User: The target is the Obg domain of the GTPase Obg from Mesoplasma florum: MKFIDTAKFTIKAGNGGNGAVSFHTALFVPNGGPNGGDGGNGGSVIFEADGGKHSLLDLKLQKQLSAQDGFKGDIKNMHGAQGKDLIVRVPVGTLIIENKTGTILADMDEDKKQVLVAKGGKGGKGNARFANSRNKAPTIFEAGEIGQFYEVKAELKVL
The starting minibinder is: MDVTKLLKSLGFSEYDARNGAAVVDNRMEEARENGIIDGEDDELEFALAMQVADDMRKGRIVVPN

Here is the predicted structure of the unmutated complex.
Amino acid sequence: MKFIDTAKFTIKAGNGGNGAVSFHTALFVPNGGPNGGDGGNGGSVIFEADGGKHSLLDLKLQKQLSAQDGFKGDIKNMHGAQGKDLIVRVPVGTLIIENKTGTILADMDEDKKQVLVAKGGKGGKGNARFANSRNKAPTIFEAGEIGQFYEVKAELKVL
Amino acid sequence: MDVTKLLKSLGFSEYDARNGAAVVDNRMEEARENGIIDGEDDELEFALAMQVADDMRKGRIVVPN
């Protein structure tokens, strides 16, 4: 008699941080140039096969697994910190499936195999990136990109 | 080409168009650095200006007030 162990949850990669808009200000330097830094990238959701795991029980209690967002850019050309990746450990033999499409996003068929499933969003450029001879004081920034989101099912064949 | 004038013709204010042109300039320079073009390329610059206009309308690049 065959039995399939399953868990349903969502995964959300982190968003990229926004770029900053700022200008250098210092004592006796009233017209400083743009110095807003880039946002950091969001963390990705990575699945790892773990030969020491034999069930999906810990995942059945989860509703949403999220990697960390990247941080906003800062002054003085300081880029925002990158968001931490989330490592999700599953038994060897687990399939990661997108619910709506039935598409197999990962086949975790070897111990220690890692598969990036949801990619973190790219951090946005700060205003310092846009300065040039024609526009020396831009006030524009890029928003960080949204990280990938999936509604997923993990399936493991159990004897 | 005059990217600021083009963006104004698409309905952007002078201020927003100048900022948008700075983004177009940045993306053109990245294309040169990556070897996609050498020097000027009016067709690419027009395409990037249209992309930047859409990015500003959709909030992917932002001119704060």
Where do they meet?

Reply: All structures and outcomes here are predicted by a model, not measured. The binder's second helix lies against target Lys125, Arg129, Phe130 and the loop from Asn132 to Thr139. A short binder strand pairs with the target strand running from Ile140 to Glu142.

User: The first trial is N26F. What does it do?

Reply: Binder Asn26, in the second helix, hydrogen-bonds to target Lys125 and the Arg129 backbone and rests on Phe130. With the replacement, the modelled interface improves. Phe26 lies against the same residues, probably gaining from contact with the aromatic ring and the hydrocarbon stems of the basic side chains. It is carried forward.

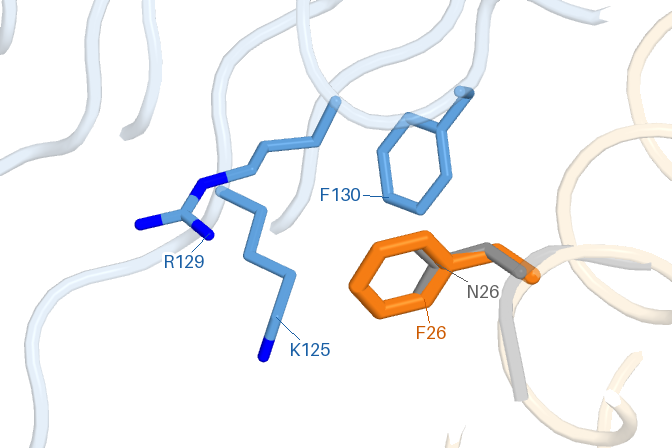
N26F beside target Lys125, Arg129 and Phe130, with the old side chain gray, the new one orange and target residues blue. The close-ups each come from a single predicted structure, whose polar contacts are dashed; the description keeps to bonds found in a majority of the models.

User: What about N19T, in the same helix?

Reply: Binder Asn19 hydrogen-bonds to the backbone and side chain of target Thr139 and touches Ile140. The variant ranks far lower than the best design so far. No reliable bound arrangement emerges, perhaps because threonine cannot reproduce the amide's bonding. Asn19 stays.

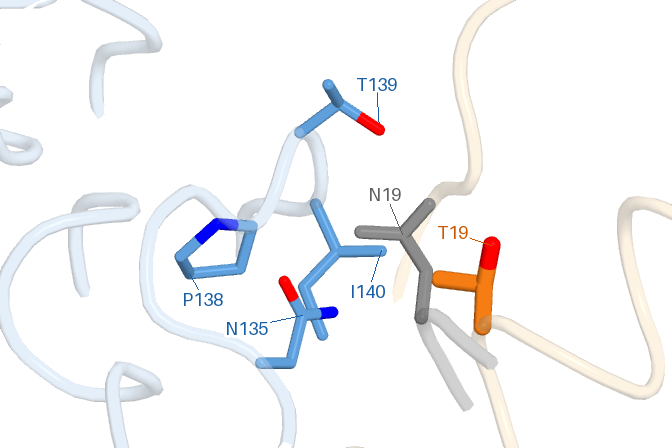
N19T near target Asn135, Pro138, Thr139 and Ile140.

User: And E30W?

Reply: Binder Glu30, further along the helix, forms a salt bridge with target Lys125. Tryptophan is computed to be highly unfavorable and is dropped. The binder cannot be placed with confidence, so excess bulk and lost charge are only possible explanations.

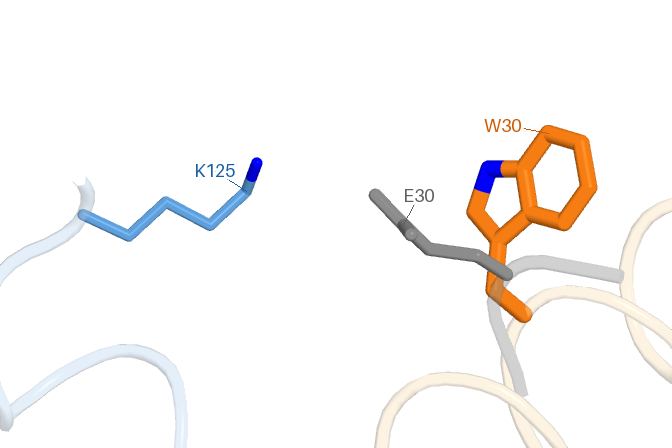
E30W beside target Lys125.

User: How does A22S fare?

Reply: Binder Ala22 sits mid-helix against target Phe130 and Asn135. Serine comes out ahead in the prediction and is kept. It still touches Phe130 and hydrogen-bonds to Asn135, so a small hydroxyl may suit this partly polar spot.

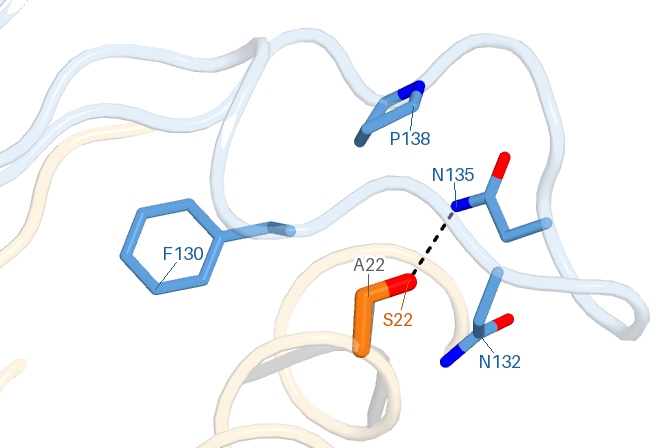
A22S among target Phe130, Asn132, Asn135 and Pro138.

User: What happens with Y15K?

Reply: Binder Tyr15, early in the helix, leans on target Thr139 and hydrogen-bonds to it. The ranking hardly moves, and Tyr15 remains. Lysine only grazes Thr139, suggesting that the tyrosine's contacts contribute little.

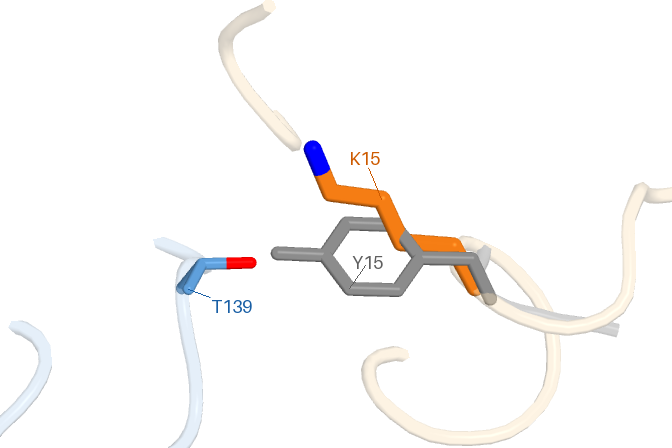
Y15K beside target Thr139.

User: What does F26E do?

Reply: Binder Phe26 lies against target Lys125, Arg129 and Phe130. The modelled interface deteriorates sharply, so Phe26 stays. Yet glutamate forms salt bridges with Lys125 and Arg129 and touches Phe130, while binder Glu30 regains a bridge to Lys125. Exposed charge pairs apparently cannot replace the ring's nonpolar packing.

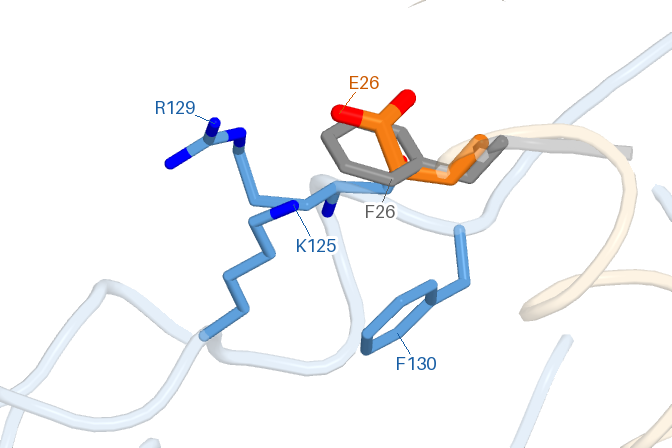
F26E beside target Lys125, Arg129 and Phe130.

User: And N19V together with F26N?

Reply: Binder Asn19 bonds to target Thr139 and touches Ile140, while Phe26 covers the patch around target Phe130. The pair comes out far behind in the prediction, and neither is kept. There is no dependable bound structure to inspect. Lost hydrogen bonds and lost packing may both matter, but this trial cannot separate them.

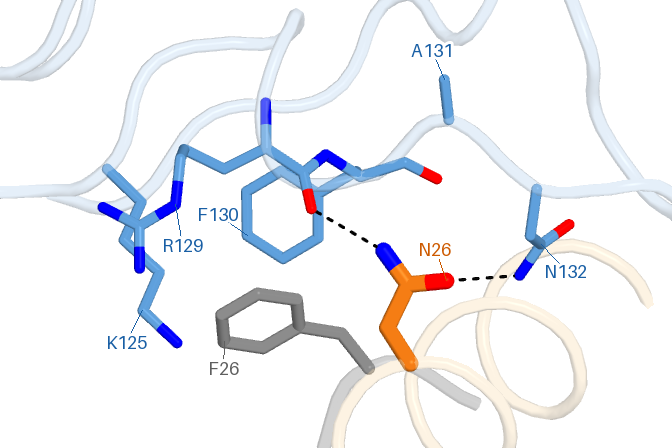
F26N near target Lys125, Arg129, Phe130 and Asn132.

User: How about I61L with P64V?

Reply: Ile61, in the binder's strand, contacts target Ile140 and Glu142. Pro64, in the loop beyond, contacts target Val21 and Phe141. This variant ranks higher and becomes the best design so far. Both new residues keep those partners, and the Val64 backbone adds hydrogen bonds to the backbone and side chain of target Thr139. Proline lacks a backbone NH, so replacing it plausibly extends the strand pairing, though neither replacement is tested alone.

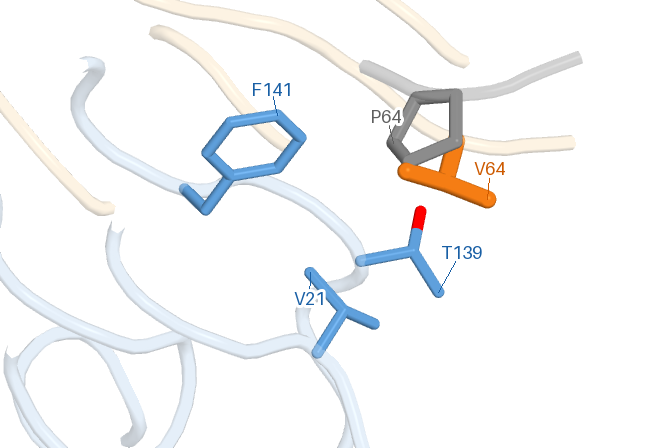
P64V beside target Val21, Thr139 and Phe141.

User: What comes of S22Y with F26Y?

Reply: Binder Ser22 touches target Phe130 and bonds to Asn135, and binder Phe26 meets Lys125, Arg129 and Phe130. The combination is computed to be unfavorable and is set aside. Tyr26 keeps those contacts and hydrogen-bonds to Arg129, and binder Asp25 gains a bond to Asn135. Tyr22 loses Phe130, lying instead against target Asn135 and Pro138. It may be too large for the serine's niche, but either replacement could be responsible.

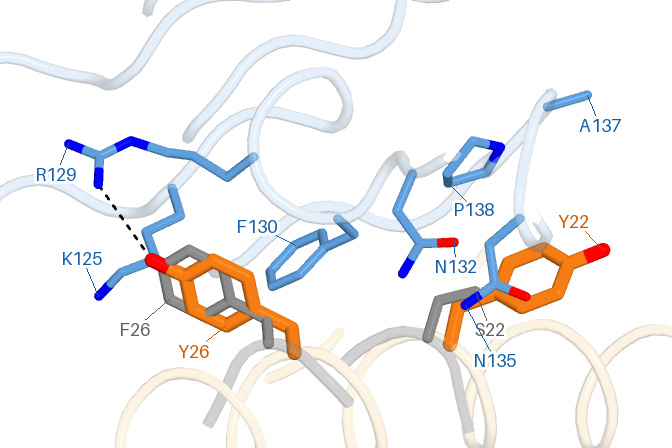
S22Y and F26Y near target Lys125, Arg129, Phe130, Asn135 and Pro138.

User: And V64I?

Reply: Binder Val64 touches target Val21 and Phe141, with its backbone bonded to Thr139. The prediction is essentially level, so Val64 stays. Isoleucine preserves all of this, although binder Asn19 no longer rests against Thr139. The extra carbon seems to add nothing.

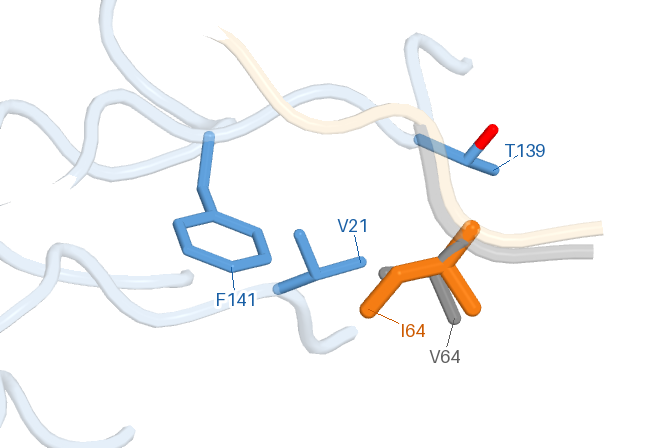
V64I beside target Val21, Thr139 and Phe141.

User: What does N19V do alone?

Reply: Binder Asn19 hydrogen-bonds to target Thr139 and sits against both it and Ile140. Valine ranks far lower and is rejected. It retains only the Ile140 contact. Nearby, binder Tyr15 and Ser22 lose packing against Thr139 and Phe130 respectively, Asp25 loses its bond to Asn132 while settling against Arg134, and Leu61 reaches Phe130. Together with the threonine result, this suggests that the amide holds the helix in position.

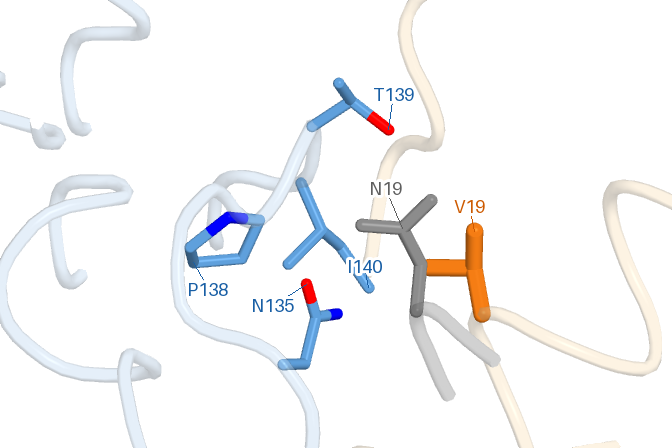
N19V near target Asn135, Pro138, Thr139 and Ile140.

User: How does D25L compare?

Reply: Asp25, on the binder helix, hydrogen-bonds to target Asn132 and forms a salt bridge with Arg134. The replacement is computed to be about neutral, and Asp25 is retained. Leucine scarcely reaches either partner, and binder Asn19 loses its packing against Thr139. The aspartate's bonds may be worth little because water competes for them.

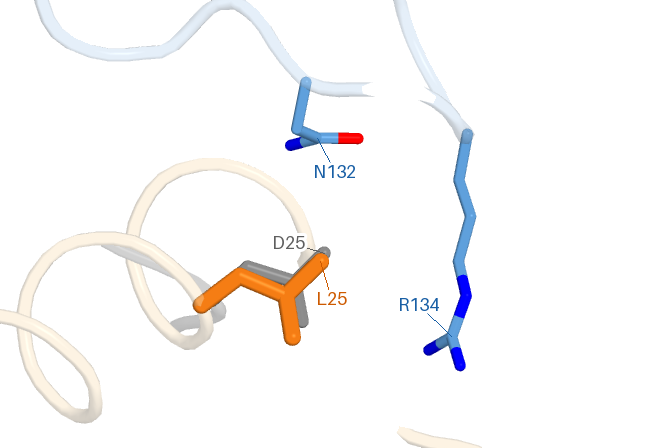
D25L beside target Asn132 and Arg134.

User: What about S22A?

Reply: Binder Ser22 contacts target Phe130 and hydrogen-bonds to Asn135. Restoring alanine leaves the ranking much the same, so Ser22 stays. Alanine touches both residues, and binder Arg18 regains a backbone hydrogen bond with Asn135, which may compensate. Serine's earlier advantage seems to depend on the rest of the design.

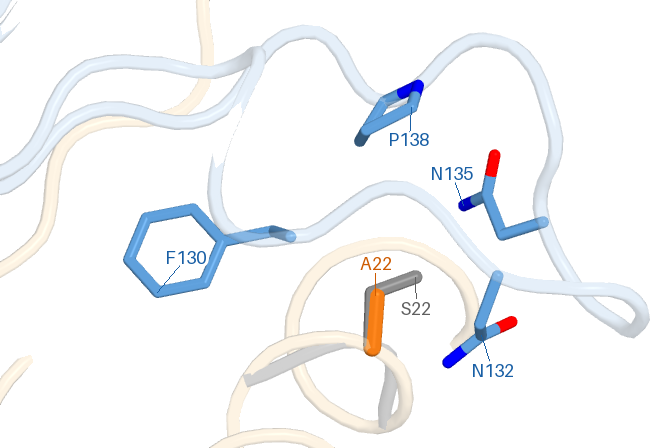
S22A among target Phe130, Asn132, Asn135 and Pro138.

User: And L48F?

Reply: Leu48, in the binder's third helix, has no consistent contact with the target. The variant ties, roughly, with the best design so far and is not adopted. Phenylalanine makes no lasting contact either, which probably explains why.

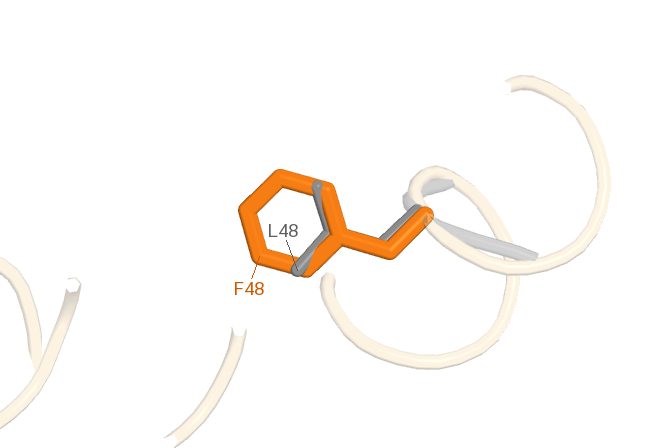
L48F, with no target residue close enough to be drawn.

User: What is the effect of V23A?

Reply: Binder Val23, in the second helix, rests on target Phe130 and Ile140. The ranking holds about steady, and Val23 remains. Alanine keeps only Phe130. Binder Tyr15 and Asn19 also lose packing against target Thr139, and Asn19 loses its bond to that side chain, though not to the backbone. The contacts do not explain why this costs so little.

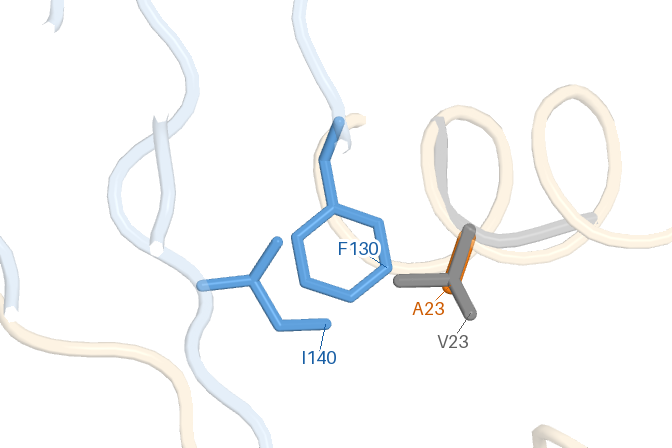
V23A beside target Phe130 and Ile140.

User: And V63I?

Reply: Val63, in the binder's strand, touches target Ile140. Isoleucine comes out neither ahead nor behind in the prediction, so Val63 is kept. It meets the same residue, suggesting that either branched side chain serves.

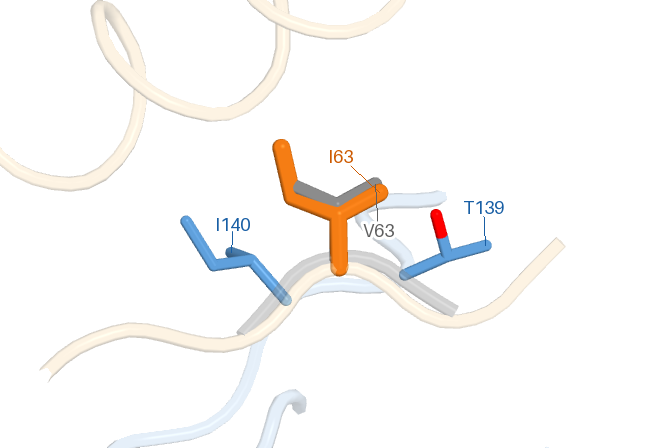
V63I near target Thr139 and Ile140.

User: Which design is best overall?

Reply: The one carrying A22S, N26F, I61L and P64V: MDVTKLLKSLGFSEYDARNGASVVDFRMEEARENGIIDGEDDELEFALAMQVADDMRKGRLVVVN
It ranks far higher than the start, and its interface is predicted with confidence.

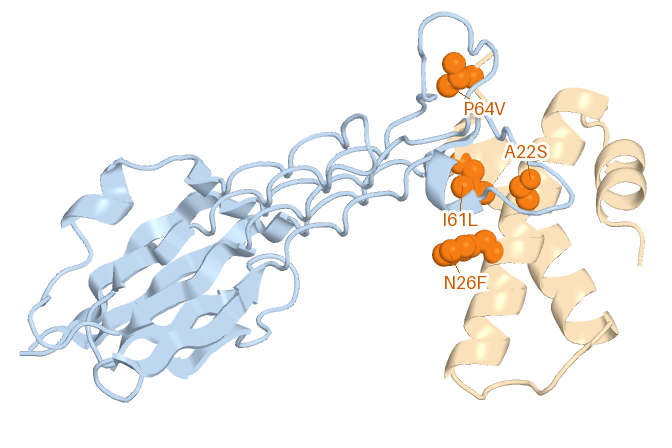
The whole final complex, with the target pale blue, the binder pale orange and side chains that differ from the start as orange spheres.

User: What does this target want from a binder?

Reply: The predictions favor a helix with asparagine at binder position 19, hydrogen-bonded to target Thr139, and phenylalanine at 26, against target Lys125, Arg129 and Phe130. Between them, position 22 suits a small residue, serine or alanine. They also favor backbone pairing from binder positions 60, 62 and 64 to target Ala143, Phe141 and Thr139, with nonpolar side chains from 61 to 64. Leucine at 61 with valine or isoleucine at 64 ranks highest.

Binder positions 15, 23, 25, 48 and 63 each tolerate the replacement tried. The predictions disfavor threonine or valine at 19, tryptophan at 30, tyrosines at 22 and 26 together, and glutamate at 26, even though its charge complements the target there.